Interviewer: The target is a CopG family transcriptional regulator from Pseudonocardiaceae: METGAEIQREVLAEVEGRRDHRRIRAMLERWQEQGVPAERLVDELTDLMLDLRAQNRADDEDAVAEVLDLLTGW

The starting nanobody, numbered sequentially along its chain, is: AVQLQASGGGFVQPGGSLRLSCAASGFTFSLYKMGWFRQAPGKEREFVSYIGLSGRVTYYEDSVKGRFTISRDNSKNTVYLQMNSLRAEDTATYYCAARDIYSLDRDRFDYWGQGTQVTVSS

Here is the predicted structure of the unmutated complex.
């Protein structure tokens, strides 16, 4: 559950399924409750976003960018 | 070298509108959250508005909600602030600022622009 590959896989599944933001927020909260450092989540999601950019998957990249926005707040 | 160049300020009557622009260079704009701050003479700098990477997650100071709209265009490396229904108390130097995605301290911004003056005069 806490590996980088697992984090990216779960986020990608939600993004590809066009999930609502409440499911994504719950997923992020679950990882944080399990002790995953916020910096680790940011690292993994940034890598995923850039991988999607390299694949020209702009819509999916944008969805991951929104996940990062929800995770980091303001 | 990192640059944030704000423009679009000027003199306007109360009730008027202005649109500020902030052109960014020297960093990967799409990996930075962007914000607008303002400072009137003799006062501390205050938060105005903030926008996430996607452009869909935004935040506003209560006094500007409904009047100001922040937006960004990642293809132009530019963040905007549309200011409507301007009031005398909006008079200030407006600064854009950038904070990378790894910064979790909302008061810490990595880069600051030189600012643009907005004067609302009755």

Designer: All structures and binding effects here are computed predictions, not experimental measurements.

Interviewer: Would S30Y+K33L in the binder be a gain or a loss for binding?

Designer: A large predicted gain, making this the running best. In CDR1, Ser30 hydrogen-bonds to target Arg53, whereas Tyr30 lays its ring against target Leu50 and Arg53. Leu33 gives up lysine's hydrogen bonds to target Thr72 and Gly73 and only grazes Thr72. The added nonpolar packing may outweigh those bonds, though the two changes aren't separated.

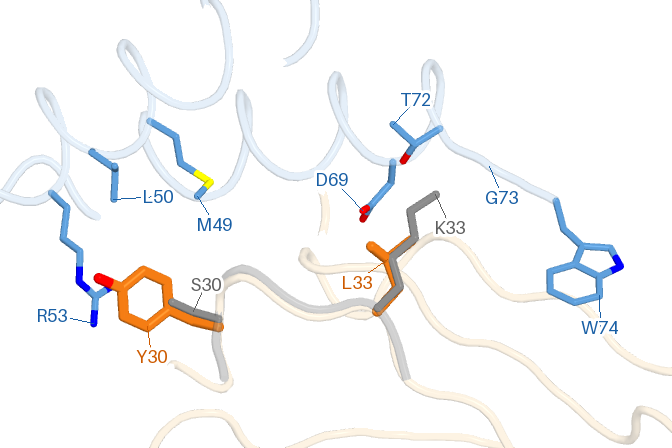
S30Y+K33L near target Leu50, Arg53 and Thr72, with old side chains gray, new ones orange and target residues blue. The close-ups each come from a single predicted structure, whose polar contacts are dashed; only those that persist from model to model count as bonds in the text.

Interviewer: Give me a call on Y30D+S54I: keep, cut, or indifferent?

Designer: Cut; predicted binding worsens sharply. Asp30 trades the ring's packing for a salt bridge with target Arg53. In CDR2, Ile54 rests against target Asp62 and Ala65 but loses both hydrogen bonds that serine makes to target Asp69. Either loss could be responsible.

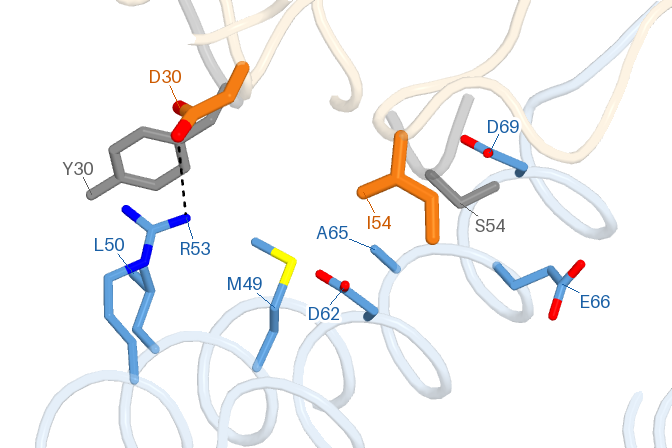
Y30D+S54I with target Arg53, Ala65 and Asp69.

Interviewer: Real talk, is D100S+I101V bad news for binding?

Designer: No, good news: modelled binding rises, and both CDR3 changes carry forward. Position 100 has no stable target contact either way. The shorter Val101 still meets target Leu68 but no longer reaches Thr72. Shedding a negative charge near an acidic target may help, but the contacts don't explain the gain.

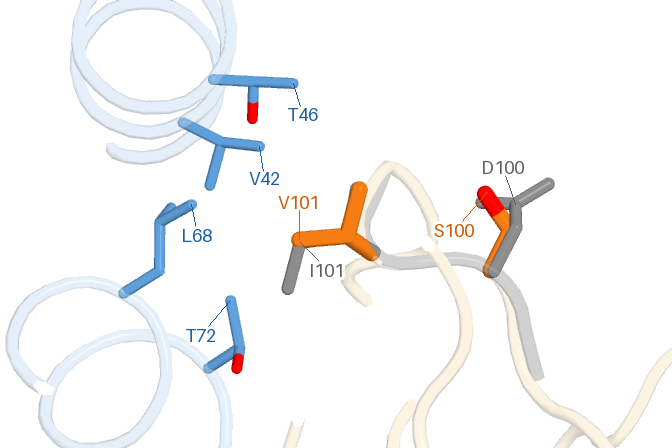
D100S+I101V with target Leu68 and Thr72.

Interviewer: Comment on whether V57E+D107N favours or disfavours binding.

Designer: It is predicted to do neither, so the running best stands. Glu57 in CDR2 leans on target Asp69 as valine does, and seems tolerated despite the like charge of target Glu66 nearby. Position 107 in CDR3 makes no lasting contact before or after.

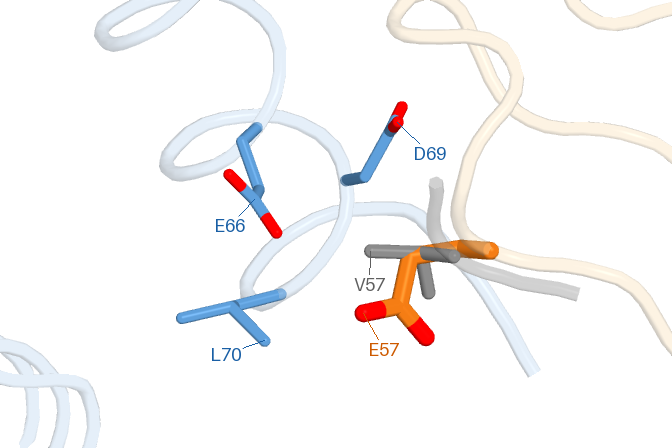
V57E with target Glu66, Asp69 and Leu70.

Interviewer: What's the binding outcome of V57R+V101D?

Designer: A large predicted reduction. The binder's two valines touch target Asp69 and Leu68 respectively, but the variant can't be placed reliably, so its contacts are unknown. Burying a charged Asp101 against that leucine would plausibly be costly, though Arg57 may contribute.

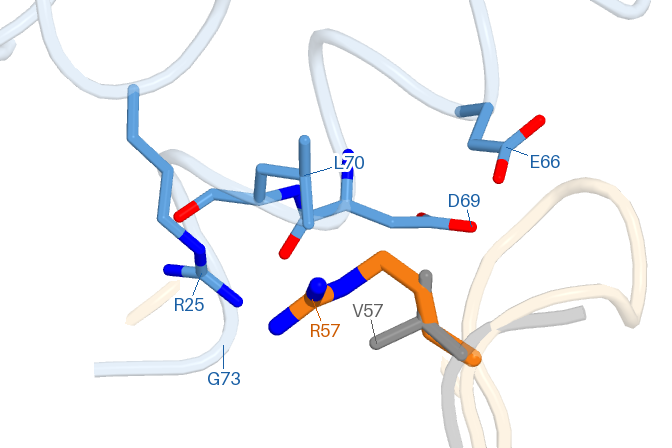
V57R laid onto the earlier design's pose, near target Arg25, Glu66 and Asp69.

Interviewer: Does G52K+L53Y+V101S+Y102L confer improved recognition of the target?

Designer: No, computed recognition is far worse, with no dependable binding pose. In the running best, Gly52 grazes target Asp69, Leu53 meets target Met49 and Leu68, Val101 shares that leucine, and Tyr102 covers target Thr46. Enlarging the first two may crowd the interface, while changing the others may weaken its packing.

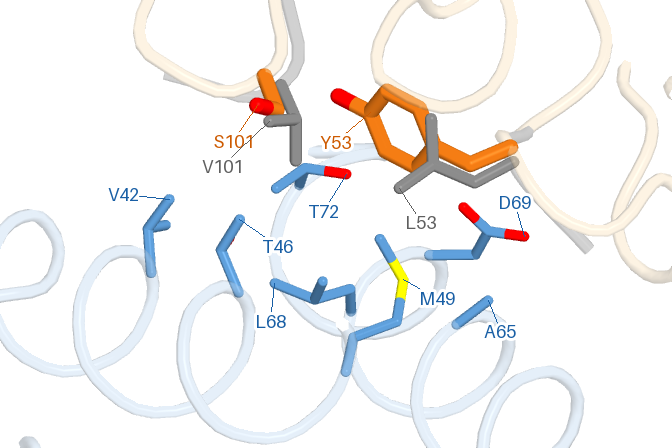
L53Y+V101S laid onto the earlier design's pose, near target Met49, Leu68 and Asp69.

Interviewer: Would V57E+S103N+R108N+F109Y be a gain or a loss?

Designer: A predicted gain, and all four changes join the running best. Glu57 keeps valine's contact with target Asp69 while approaching the negative Glu66, and none of the three CDR3 positions steadily touches the target, before or after. Elsewhere, binder Leu33 settles against target Thr72, while binder Leu53 and Arg56 lose some contacts. Since V57E is neutral alongside D107N, the CDR3 changes may help indirectly, perhaps through loop shape.

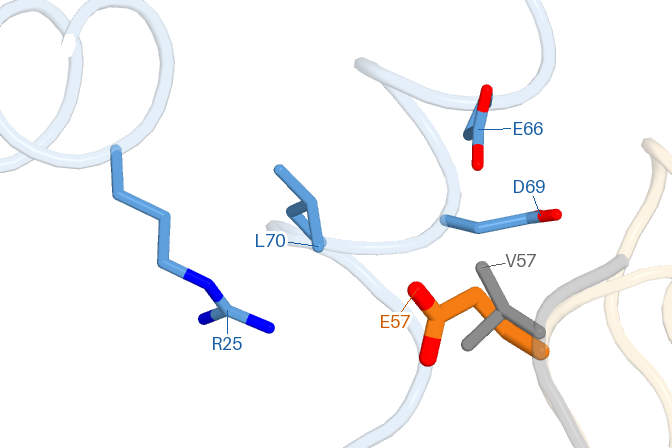
V57E with target Arg25, Glu66 and Asp69.

Interviewer: Your call on E57D+Y59N+Y102L+R106G: keep, cut, or indifferent?

Designer: Cut; binding is expected to be much weaker. Binder Tyr59 and Arg106 both lie against target Trp74, and the arginine hydrogen-bonds to its backbone. Asn59 only brushes it, and Gly106 lets go. Leu102 loosens tyrosine's contact with target Thr46, while Asp57 brings its charge close to target Asp69. Uncovering the tryptophan is probably part of the cost.

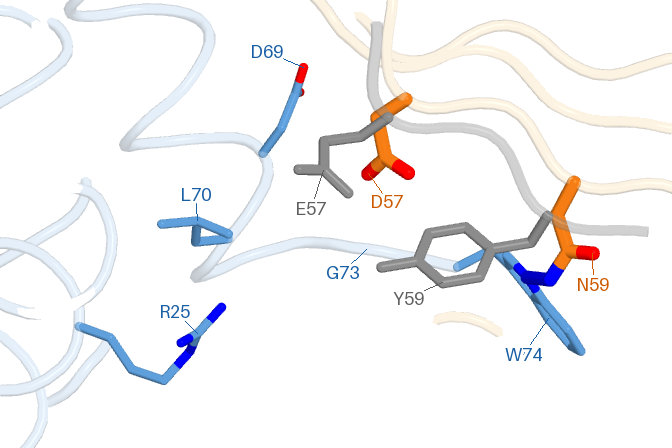
E57D+Y59N with target Asp69, Gly73 and Trp74.

Interviewer: Frankly, is S54F+R56K+R99H+R106W bad news?

Designer: Yes, predicted binding suffers badly, and no trustworthy pose emerges. All four original residues make polar contacts: Ser54 with target Asp69, Arg56 through salt bridges with target Asp62 and Glu66, and Arg99 and Arg106 with the target backbone at Thr72 and Trp74. The replacements probably can't reproduce that network.

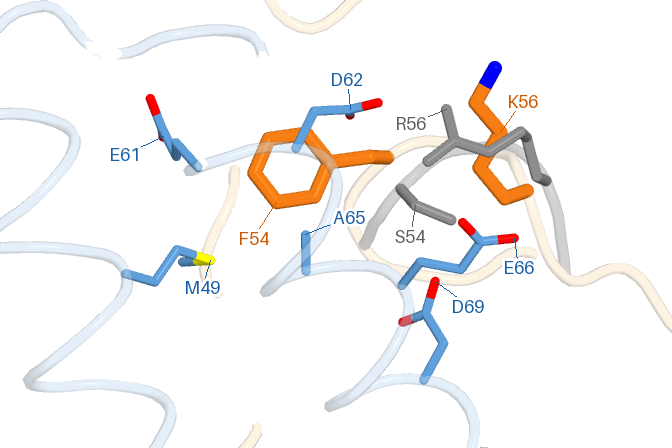
S54F+R56K laid onto the earlier design's pose, near target Asp62, Glu66 and Asp69.

Interviewer: Does Y30D+E57R favour or disfavour binding?

Designer: It disfavours binding in the model. Tyr30 packs against target Leu50 and Arg53, now also hydrogen-bonding to the latter. Asp30 substitutes a salt bridge but approaches the negative target Glu61. Arg57 still touches target Asp69, exchanging one like-charged target neighbour, Glu66, for another, Arg25. Lost packing and repulsion could both matter.

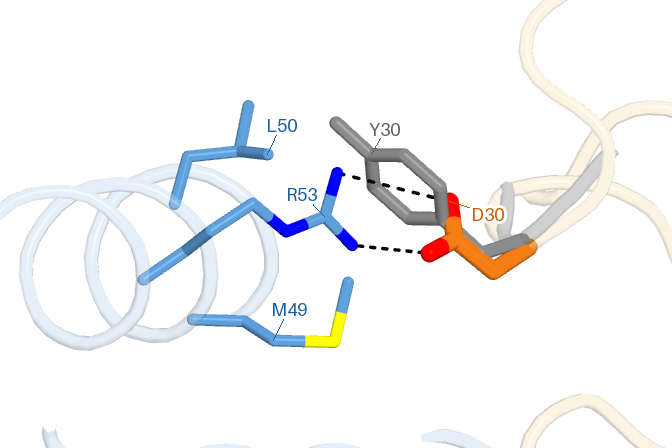
Y30D with target Met49, Leu50 and Arg53.

Interviewer: What's the binding outcome of Y50K+S54G?

Designer: A steep predicted reduction, with the pose too uncertain to read. The binder loses the Tyr50 ring that rests on target Gly73, along with the Ser54 hydroxyl that bonds to target Asp69. Glycine may also make CDR2 too flexible.

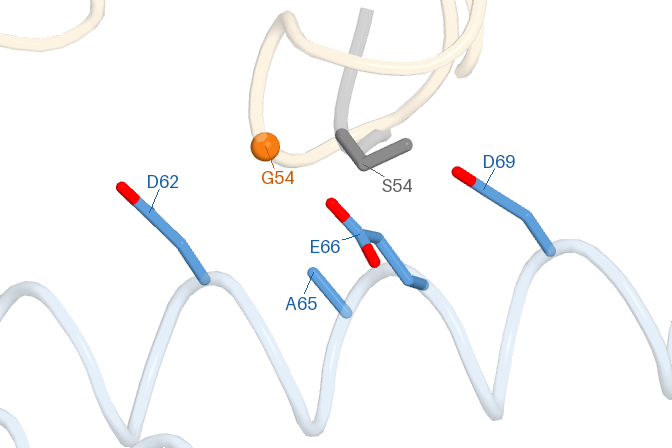
S54G with target Ala65, Glu66 and Asp69.

Interviewer: Does V101I+N103S improve recognition of the target?

Designer: No, modelled recognition worsens with these two reversions. Ile101 keeps target Leu68 and regains Thr72, while binder Leu33 loses its packing on that threonine. Position 103 still makes no stable contact. Valine may fit better beside its neighbours, but neither comparison with isoleucine isolates it.

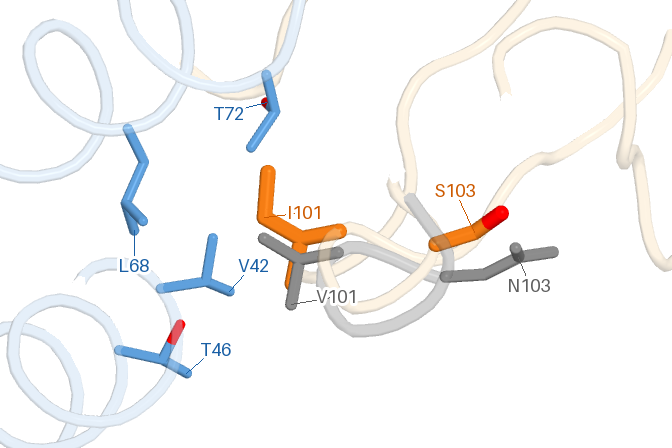
V101I+N103S with target Leu68 and Thr72.

Interviewer: Would G52Q+S54I be a gain or a loss?

Designer: A large predicted loss, without a reliable pose. Binder Gly52 sits just beside target Asp69, where glutamine may lack room, and Ile54 has no hydroxyl to offer that aspartate. Both could disturb how CDR2 sits on the helix.

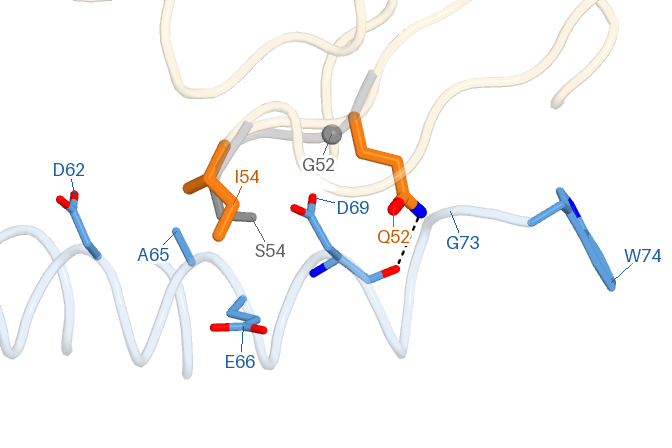
G52Q+S54I with target Ala65, Glu66 and Asp69.

Interviewer: Give me a call on G52Y+L53Y: keep, cut, or indifferent?

Designer: Cut; computed binding falls a long way, and the variant has no convincing placement. Binder Leu53 packs against target Leu68 and bonds through its backbone to target Asp69, which binder Gly52 skims. Two bulky rings probably prevent such a close approach.

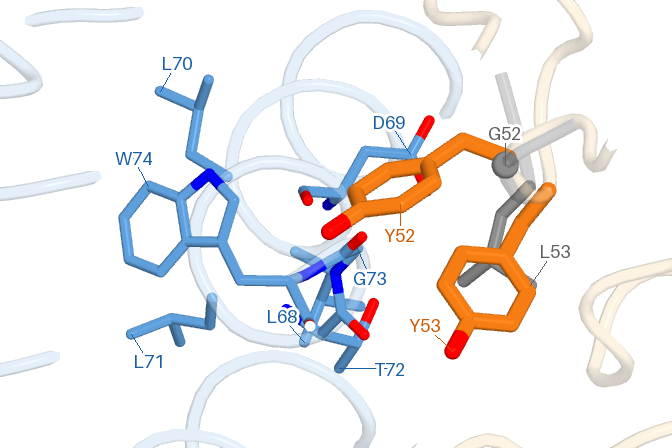
G52Y+L53Y laid onto the earlier design's pose, near target Leu68, Asp69 and Thr72.

Interviewer: Real talk, is Y30S+E57Q bad news for binding?

Designer: Yes, binding is predicted to suffer greatly. Ser30 retains a hydrogen bond to target Arg53 but loses the packing there and on target Leu50. Gln57 removes a like-charge pairing and adds a hydrogen bond to the backbone of target Asp69. That looks benign, so the missing ring is the likelier cause.

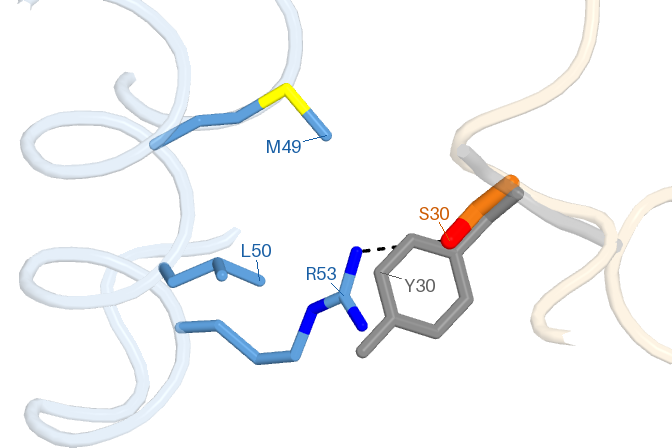
Y30S with target Met49, Leu50 and Arg53.

Interviewer: Comment on whether Y30D+R56S+E57I+N108P favours or disfavours binding.

Designer: It strongly disfavours predicted binding. Asp30 again swaps ring packing for a salt bridge with target Arg53. Ser56 replaces arginine's salt bridges to target Asp62 and Glu66 with a hydrogen bond to Glu66. Ile57 packs against target Glu66 and Asp69, apparently without compensating, and position 108 still has no steady contact.

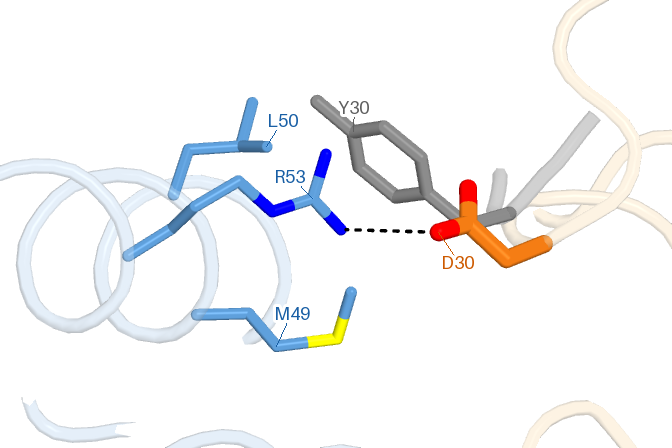
Y30D beside target Met49, Leu50 and Arg53.

Interviewer: Which design comes out best overall?

Designer: The one carrying S30Y+K33L+V57E+D100S+I101V+S103N+R108N+F109Y. It has a confidently modelled interface and is predicted to bind far better than the start: AVQLQASGGGFVQPGGSLRLSCAASGFTFYLYLMGWFRQAPGKEREFVSYIGLSGRETYYEDSVKGRFTISRDNSKNTVYLQMNSLRAEDTATYYCAARSVYNLDRDNYDYWGQGTQVTVSS

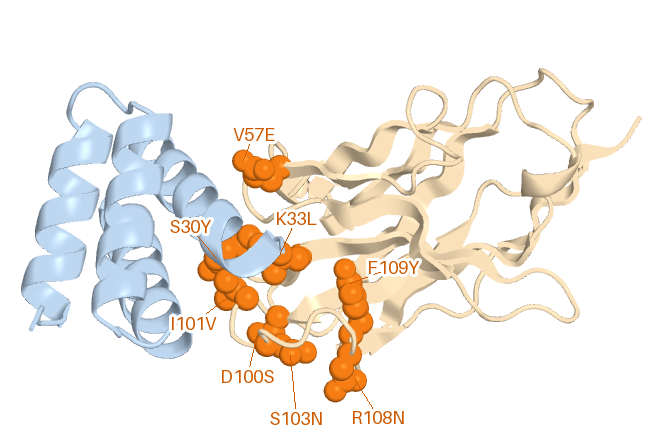
The final complex, with the target pale blue, the binder pale orange and side chains that differ from the start as orange spheres.

Interviewer: So what does this target want from a binder?

Designer: The changes all come in groups, so preferences at single positions are inferences. The predictions favour an aromatic ring at binder position 30, covering target Leu50 and Arg53. They also favour a compact CDR2 against the acidic helix: tiny Gly52, aliphatic Leu53 on target Leu68, Ser54 hydrogen-bonding to target Asp69, and positive Arg56 pairing with target Asp62 and Glu66.

At the target's end, they favour binder Tyr50 on Gly73, binder Tyr59 and Arg106 around Trp74, and binder Leu33 and Arg99 at Thr72. Small, nonpolar Val101 on target Leu68 and aromatic Tyr102 on target Thr46 extend the packing, while binder position 57 accepts valine or glutamate.

The predictions argue against added bulk at binder positions 52 to 54, losing the Ser54 hydroxyl, polar residues at 101, uncovering target Trp74, and trading the ring at 30 for a lone polar contact, even a salt bridge.